Q: A phenylalanine on a strand near the target's N-terminus lies in the binding site, alongside a helix bearing both nonpolar and positively charged side chains. The target is an ATP-binding protein from Finegoldia, possibly just one domain of it, and the design is a 93-residue helical minibinder.

Target: MYMFKRQFVSDRTIATKNIHTMLRLLRKVVPDDELLYDIRLITNELIFNGLEHGNQFDINKKITFKIKLNDDSIKICVQDEGTGIDYCSNSYFNNDIYVRGRGLFIVSKLADELKIKENCVEAKLLVRPN

Starting binder: HKKTDEEWRKIILEQKPEVKKMLEEFFEKLLSGEDLTEEEIEEIYSKLGDPEEYANKALQFGDELGDTDLIEIGALIQLILSMIKMQKKREAQ

A model of the two together, with the target as the first chain:
């Protein structure tokens, strides 16, 4: 069981370097290329969703990025400092979620579980034992 | 008292090649399925002092300087500490 936690400012370059470095190390721990590819897609979508829609690239706001590896699962958690998911009236519900949640829709298709609590999104991937 | 950021930066930058090498060797050993010895664990603490704070500062300075080696050092420390914690848990059972 591994745990990695990183907090960084809402800058595109800093986020990209942290994502790249973490995925390079995870490749040594996660030998399944298809799983690693899904982790890469989910991580990019979650972090850039937080940067763009949550923090709006405000350098004074931070992204908290966590990865937890268990024997049977991988959890990817991203937290921003925004106002959370905007649940407007029913008249805006589908449009707002569809436009703002395009990356979350992709994550929901790739992840085995997706949990959203306020400013925090957690994606869970099940790991198949050999 | 706690070290200042300037004191941490000097230590971390001076030790960067040596610490990176040590962390990479221990990480490869752990990936091969071998546990670290008590002497190896003590070496990590002796070299880093407070490994959690060392990792946090390396990540911070890596971001500030654009130094991906420092980001990797911070990430490696966190991963190795997690693996040591699991090793200790198994040994206590």
């Amino acid at each position: 069981m591994y745990m990695f936690k990183r907090q960084f400012v809402s800058d595109r370059t800093i986020a990209t370097k942290n994502i790249h470095t973490m995925l390079r190390l995870l490749r040594k721990v996660v030998p399944d290329d298809e799983l690693l590819y899904d982790i890469r897609l989910i991580t990019n979508e979650l972090i850039f969703n937080g940067l763009e829609h949550g923090n709006q690239f405000d350098i004074n706001k931070k992204i908290t990025f966590k990865i937890k590896l268990n024997d049977d699962s991988i959890k990817i958690c991203v937290q921003d400092e925004g106002t959370g998911i905007d649940y407007c009236s029913n008249s805006y519900f589908n449009n707002d979620i569809y436009v703002r949640g395009r990356g979350l829709f992709i994550v929901s298709k790739l992840a085995d579980e997706l949990k959203i609590k306020e400013n925090c999104v957690e994606a869970k991937l099940l790991v198949r034992p050999n | 008292h706690k070290k200042t950021d300037e004191e941490w930066r000097k230590i971390i930058l001076e030790q960067k090649p040596e610490v990176k090498k040590m962390l990479e060797e221990f990480f490869e050993k752990l990936l091969s399925g071998e546990d670290l010895t008590e002497e190896e664990i003590e070496e990590i603490y002796s070299k880093l002092g407070d490994p959690e704070e060392y990792a946090n500062k390396a990540l911070q300075f890596g971001d500030e300087l654009g130094d991906t080696d420092l980001i990797e050092i911070g990430a490696l420390i966190q991963l190795i500490l997690s693996m040591i914690k699991m090793q200790k848990k198994r040994e206590a059972q």

What kind of evidence is there for each substitution in the binder?

A: Every structure and every effect on binding is computed, and none is measured. Each mutant is compared with the working design, the best one up to that point.

Q: Gln78, on binder helix 4, hydrogen-bonds to the backbone of target Lys5. What does Gln78→Asn do?

A: It gives a poorer predicted binder, which cannot be placed on the target with confidence. The shorter amide may struggle to reach the strand in this setting. Gln78 stays.

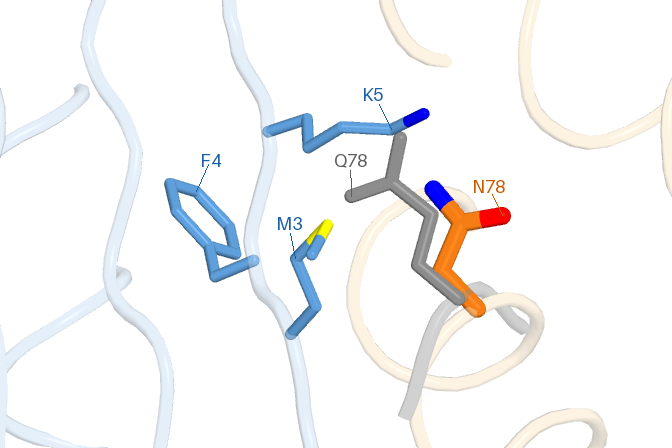
Gln78→Asn near target Met3, Phe4 and Lys5, with the old side chain gray, the new one orange and target residues blue. Throughout, dashed lines are the polar contacts of just the one model drawn; a bond that most other predictions lack is treated as absent in the text.

Q: Leu59, on binder helix 3, rests against target Arg6 and hydrogen-bonds to it through its own backbone. What about Leu59→Gly?

A: The calculation favors it, and it becomes the working design. Glycine keeps the backbone bond and gives up the packing. The leucine side chain seems dispensable, though the contacts do not explain why removing it helps.

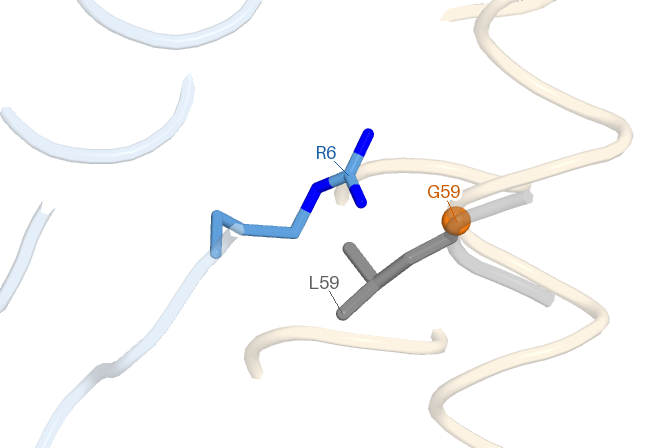
Leu59→Gly beside target Arg6.

Q: On binder helix 4, Ala75 touches target Phe4, while Gln78 lies against target Lys5 and bonds to its backbone. How does Ala75→Phe/Gln78→Asn fare?

A: This is a far better predicted binder, and both substitutions are carried forward. Phe75 reaches target Phe4 and Arg6 on the strand and Thr21, Met22 and Leu25 on the helix. Asn78 touches target Lys5 without the hydrogen bond. Binder Ile71 and Leu79 gain contacts with target Asn18 and Tyr2 respectively, and binder Thr68 leaves target Lys17. Since Asn78 alone is disfavored in the starting design, the likely source of the gain is the ring, filling space between strand and helix that alanine leaves empty.

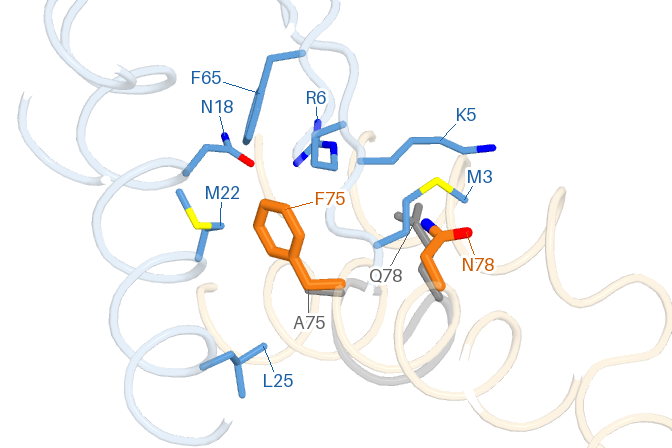
Ala75→Phe/Gln78→Asn among target Met3, Lys5, Arg6, Asn18, Met22, Leu25 and Phe65.

Q: Thr68, early in binder helix 4, only grazes target Thr21. What happens with Thr68→Pro?

A: Predicted binding is about the same, so threonine stays. Proline makes no lasting contact with the target. It often disrupts helices, but is probably tolerated this near the start of one.

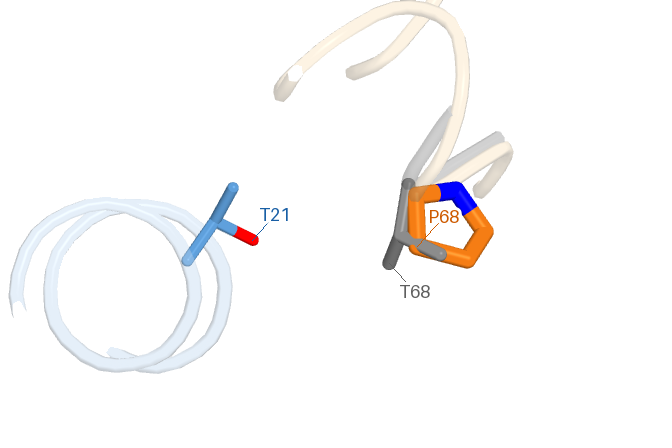
Thr68→Pro near target Thr21.

Q: And Glu24→Asp, on binder helix 1, where the glutamate has no consistent partner on the target?

A: The calculation has no real preference, and Glu24 remains. Aspartate finds no partner either, so keeping the charge outside the interface presumably changes little.

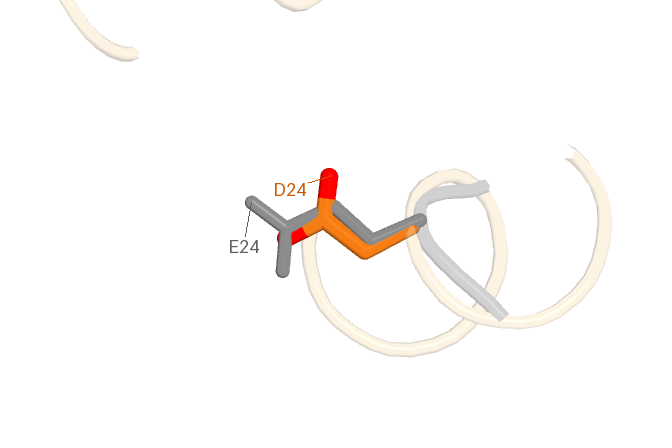
Glu24→Asp, with no target residue close enough to show.

Q: Binder Phe75 sits among target Phe4, Arg6, Thr21, Met22 and Leu25. What comes of Phe75→Asp?

A: It is strongly disfavored by the calculation and is dropped. No reliable binding arrangement emerges. A short, charged side chain would both vacate this largely nonpolar pocket and be costly to strip of water.

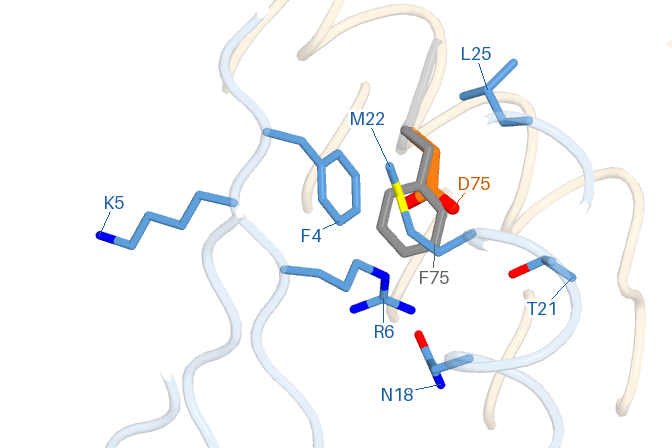
Phe75→Asp amid target Phe4, Arg6, Thr21, Met22 and Leu25.

Q: Gln60, on binder helix 3, just brushes target Arg6. How does Gln60→Tyr compare?

A: The mutant is a poorer predicted binder, so glutamine is retained. Tyrosine also only skims Arg6, while binder Phe75 picks up a contact with target Lys5. These contacts leave the decline unexplained.

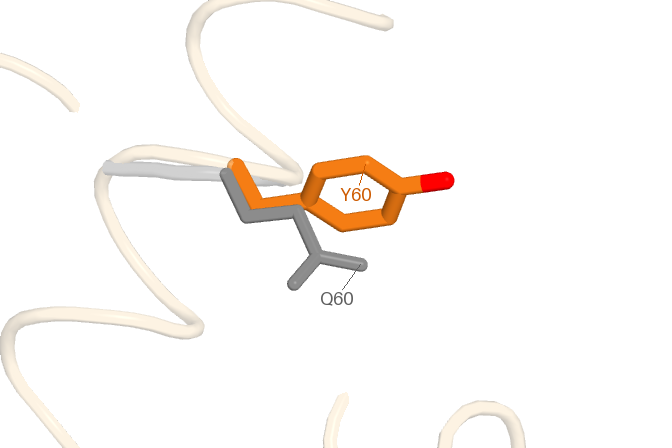
Gln60→Tyr, with no target residue near enough to be drawn.

Q: Glu28, on binder helix 1, forms a salt bridge with target Lys28. What is the effect of Glu28→Leu?

A: The calculation disfavors it, and Glu28 stays. Leucine holds no steady contact with the target, so the likely cost is a charge attraction lost with no packing to replace it.

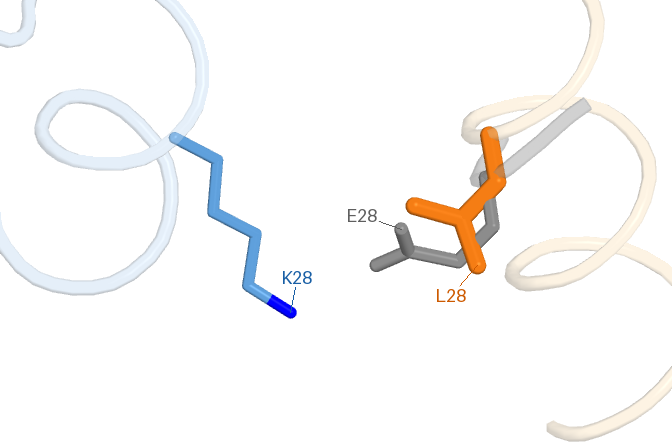
Binder Glu28→Leu opposite target Lys28.

Q: Binder Glu72, on helix 4, has its own salt bridge, to target Arg24, and lies against target Leu25. What if both glutamates change, in Glu28→Arg/Glu72→Lys?

A: The result is a far poorer predicted binder, which is set aside. Its position on the target is uncertain. Positive side chains facing target Lys28 and Arg24 would plausibly turn attraction into repulsion, though this mutant cannot separate the two effects.

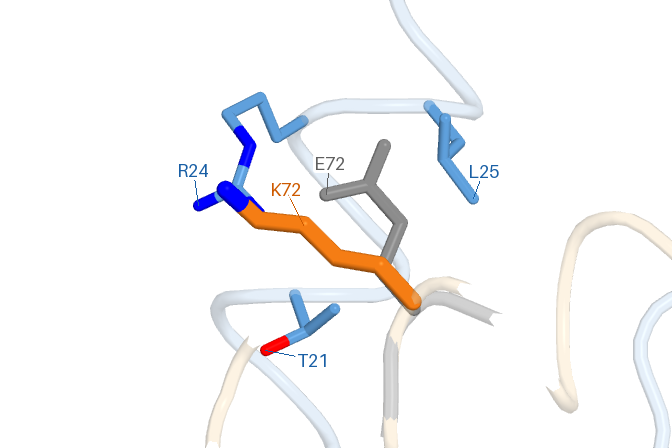
Glu72→Lys, laid onto the earlier design's pose, near target Thr21, Arg24 and Leu25.

Q: Leu31, on binder helix 1, leans on target Lys28. What does Leu31→Val do?

A: It leaves predicted binding essentially level, and leucine is kept. The shorter valine hardly reaches Lys28, and binder Leu79 loses contact with target Tyr2. Those contacts appear to contribute little here.

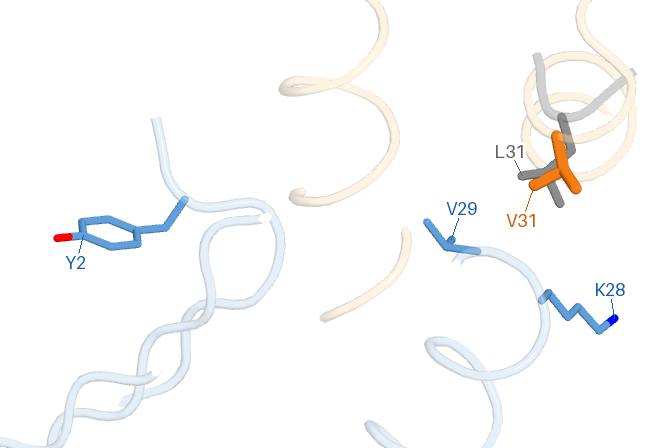
Leu31→Val near target Tyr2, Lys28 and Val29.

Q: Phe75→Tyr adds a hydroxyl to the binder ring that spans target Phe4, Arg6, Thr21, Met22 and Leu25. How is that received?

A: It is disfavored by a wide margin, so Phe75 stays. Tyrosine keeps those contacts, adds target Lys5 and hydrogen-bonds to both the backbone and the side chain of target Asn18. However, binder Ile71 loses its contact with Asn18, and binder Glu28 loses its salt bridge. Burying the hydroxyl and making room for it may cost more than the new bonds repay.

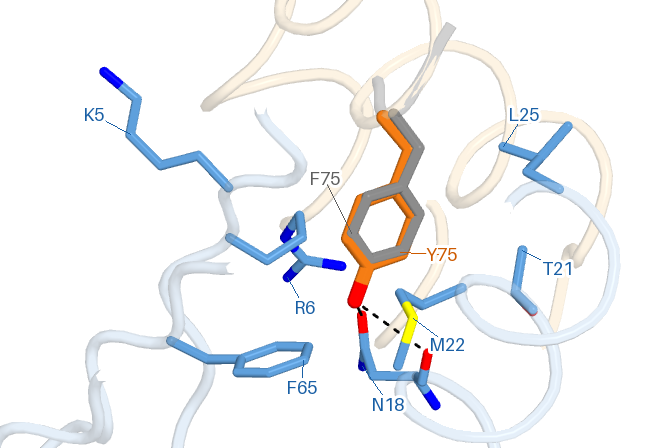
Phe75→Tyr among target Lys5, Arg6, Asn18, Thr21, Met22, Leu25 and Phe65.

Q: On binder helix 4, Asn78 touches target Lys5 and Met83 touches target Tyr2. What about Asn78→Tyr/Met83→Phe?

A: The pair makes a poorer predicted binder and is not adopted. Tyr78 still meets Lys5, but Phe83 has no stable target contact. Binder Leu79 gains a backbone-to-backbone hydrogen bond with target Met3, while the salt bridge from binder Glu28 disappears. The lost contacts may explain the decline, but neither substitution can be singled out.

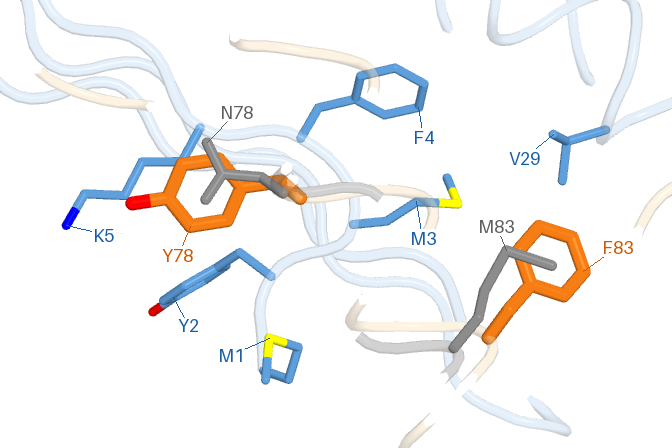
Asn78→Tyr/Met83→Phe beside target Met1 through Lys5 and Val29.

Q: Ile71, also on binder helix 4, nestles against target Asn18 and Thr21. With binder Met83 still on target Tyr2, how does Ile71→His/Met83→Leu fare?

A: The calculation strongly disfavors it, and neither change is kept. It yields no dependable complex to inspect. A polar ring may fit badly against the target helix, although the change at binder position 83 could also contribute.

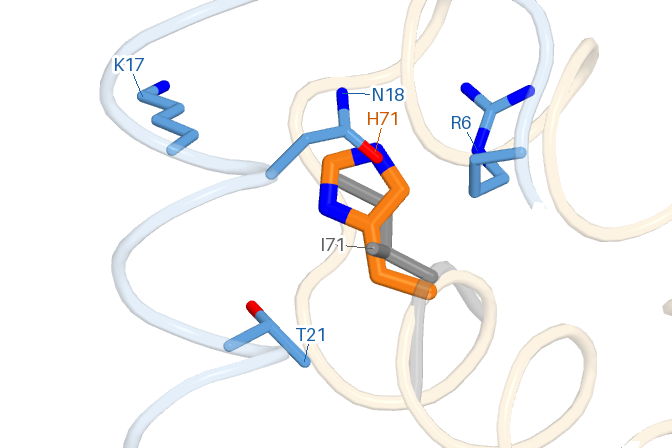
Ile71→His near target Arg6, Lys17, Asn18 and Thr21.

Q: Binder Glu72 pairs with target Arg24 and touches target Leu25. What happens with Glu72→Ser?

A: That mutant is a much poorer predicted binder, so Glu72 remains. No convincing placement is found. Serine is neutral and short, which suggests that losing glutamate's charge and reach is damaging even without introducing repulsion.

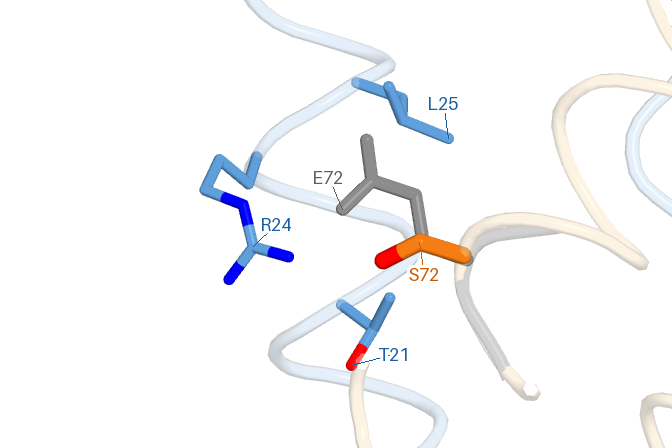
Glu72→Ser, superimposed on the earlier design's pose, with target Thr21, Arg24 and Leu25.

Q: And Ile71→Gln, replacing the binder side chain that rests on target Asn18 and Thr21?

A: It is heavily disfavored by the calculation, and isoleucine stays. The binding arrangement is again uncertain. This single change points to position 71 itself: as with histidine, a polar side chain seems a poor replacement for compact nonpolar packing.

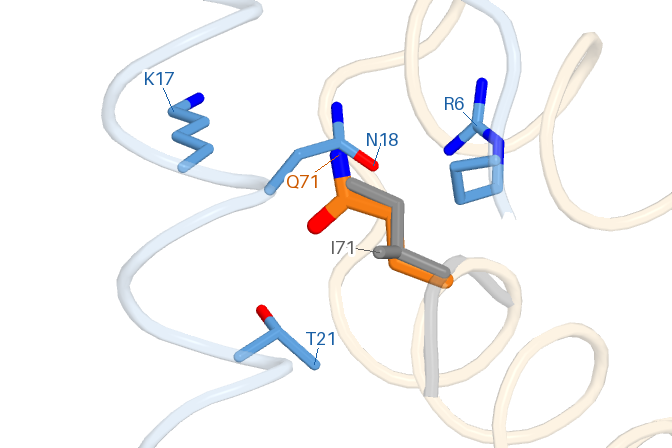
Ile71→Gln, laid onto the earlier design's pose, with target Arg6, Lys17, Asn18 and Thr21.

Q: Binder Leu30, on helix 1, and Glu91, on helix 4, have no steady target contacts, while binder Met86 touches target Met1. What does Leu30→Phe/Met86→Glu/Glu91→Arg do?

A: It produces a better predicted binder, and all three substitutions enter the working design. Phe30 reaches target Tyr2, Val29 and Leu69. Glu86 hydrogen-bonds to the backbone of target Met1 and touches both Met1 and Tyr2, whereas Arg91 remains unengaged.

Elsewhere, binder Phe27 gains target Phe4 and Leu25, and binder Phe75 gains target Lys5. Binder Glu28 loses its salt bridge, so that bridge is not indispensable, and binder Leu79 leaves target Tyr2. Wider nonpolar coverage and a bond to the target's N-terminal residue are both plausible reasons, but no substitution is isolated.

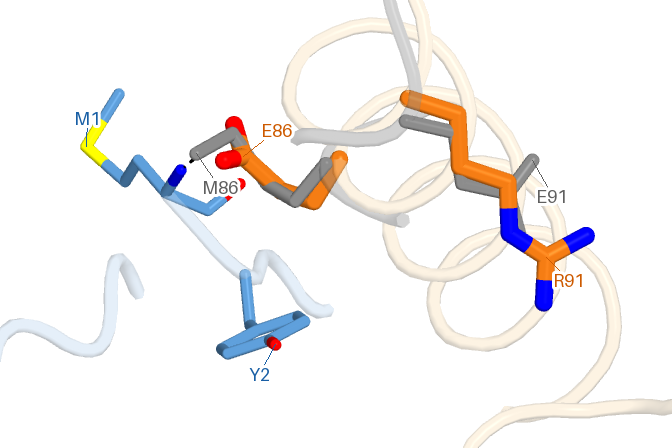
Met86→Glu/Glu91→Arg with target Met1 and Tyr2, the old binder laid onto the new pose.

Q: Binder Phe30 now covers target Tyr2, Val29 and Leu69, and binder Leu31 meets target Lys28 and Val29. Binder Phe75 contacts target Phe4, Lys5, Arg6, Thr21, Met22 and Phe65. How does Phe30→Gln/Leu31→Phe/Phe75→Ile compare?

A: The calculation disfavors it, leaving the working design unchanged. The binder shifts on the target. Gln30 scarcely reaches target Tyr2, Phe31 takes up target Tyr2 and Val29, and Ile75 meets target Phe4, Arg6, Met22 and Leu25. Binder Phe27 loses target Leu25 and Lys28, and binder Asn78 loses a hydrogen bond to the target Lys5 backbone. The new nonpolar side chains may only partly replace the two lost rings, though the effects cannot be separated.

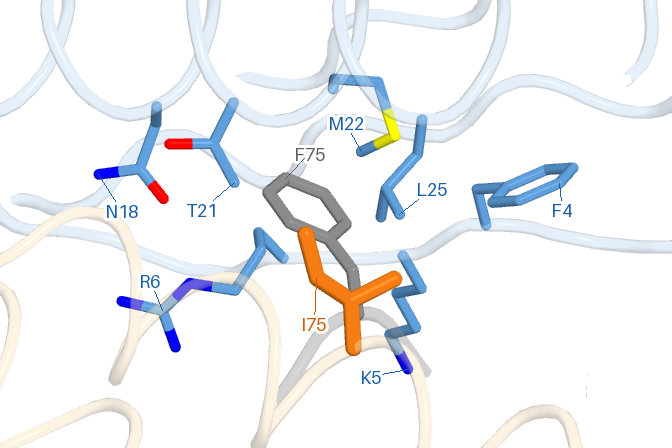
Phe75→Ile among target Phe4, Lys5, Arg6, Asn18, Thr21, Met22 and Leu25.

Q: What about Phe75→Arg, in that same pocket around target Phe4, Met22 and Phe65?

A: Arginine makes a far poorer predicted binder and is rejected. The complex cannot be modelled with confidence. Bulk alone seems insufficient, since arginine would bring a positive charge into nonpolar surroundings next to target Arg6.

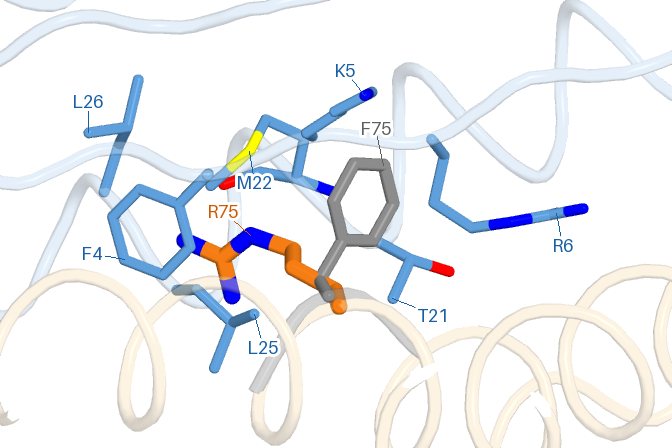
Phe75→Arg, superimposed on the earlier design's pose, amid target Phe4, Arg6, Thr21, Met22, Leu25 and Leu26.

Q: In the working design, binder Asn78 both touches target Lys5 and hydrogen-bonds to its backbone. What does Asn78→Tyr do alone?

A: It is disfavored by the calculation, so Asn78 stays. Tyrosine keeps the contact but not the bond. Binder Phe27 also loses target Phe4 and Leu25, and binder Phe30 loses target Tyr2. The bulky ring may suit the strand's edge less well than an amide and disturb how helix 1 sits.

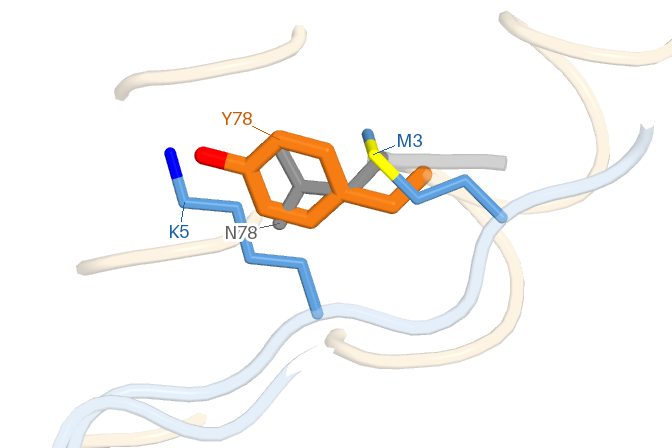
Asn78→Tyr beside target Met3 and Lys5.

Q: Which design comes out best overall?

A: The one carrying Leu30→Phe/Leu59→Gly/Ala75→Phe/Gln78→Asn/Met86→Glu/Glu91→Arg. It is a far better predicted binder than the start, and its interface is modelled with confidence.

Final binder: HKKTDEEWRKIILEQKPEVKKMLEEFFEKFLSGEDLTEEEIEEIYSKLGDPEEYANKAGQFGDELGDTDLIEIGFLINLILSMIKEQKKRRAQ

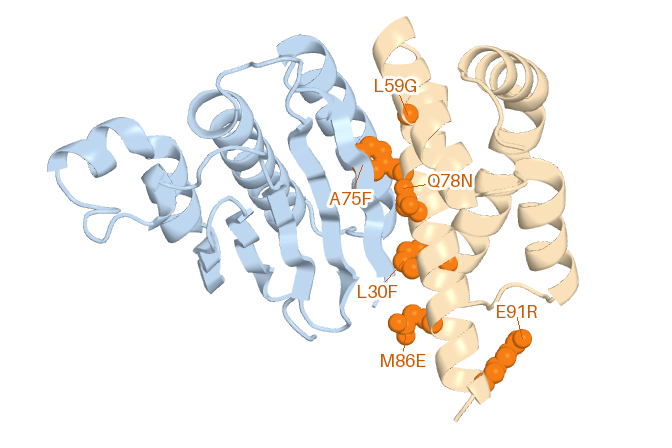
The whole final complex, with the target pale blue, the binder pale orange and side chains that differ from the start as orange spheres.

Q: What does this target want from a binder?

A: The predictions favor a phenylalanine at binder position 75, filling the pocket between the target's strand and helix around Phe4, Thr21, Met22 and Phe65. Beside it, they favor a nonpolar Ile71 against target Asn18 and Thr21, and an acidic Glu72 facing target Arg24.

Along the target strand, the favored design makes hydrogen bonds to backbone: binder Asn78 to target Lys5, binder Leu79 and Ser82 to target Met3, and binder Glu86 to target Met1. Binder Phe27, Phe30 and Leu31 cover the patch around target Val29, and binder Asp63 pairs with target Arg6. Support for these is less direct, since Phe30, Asn78 and Glu86 arrive in combinations and several of the others are never varied.

The predictions argue against a charge or even an added hydroxyl at binder position 75, polar side chains at 71, loss of the acid at 72, leucine at 28, and tyrosine at 60 or 78. Overall, they favor a closely fitting nonpolar center, with salt bridges and backbone hydrogen bonds around it.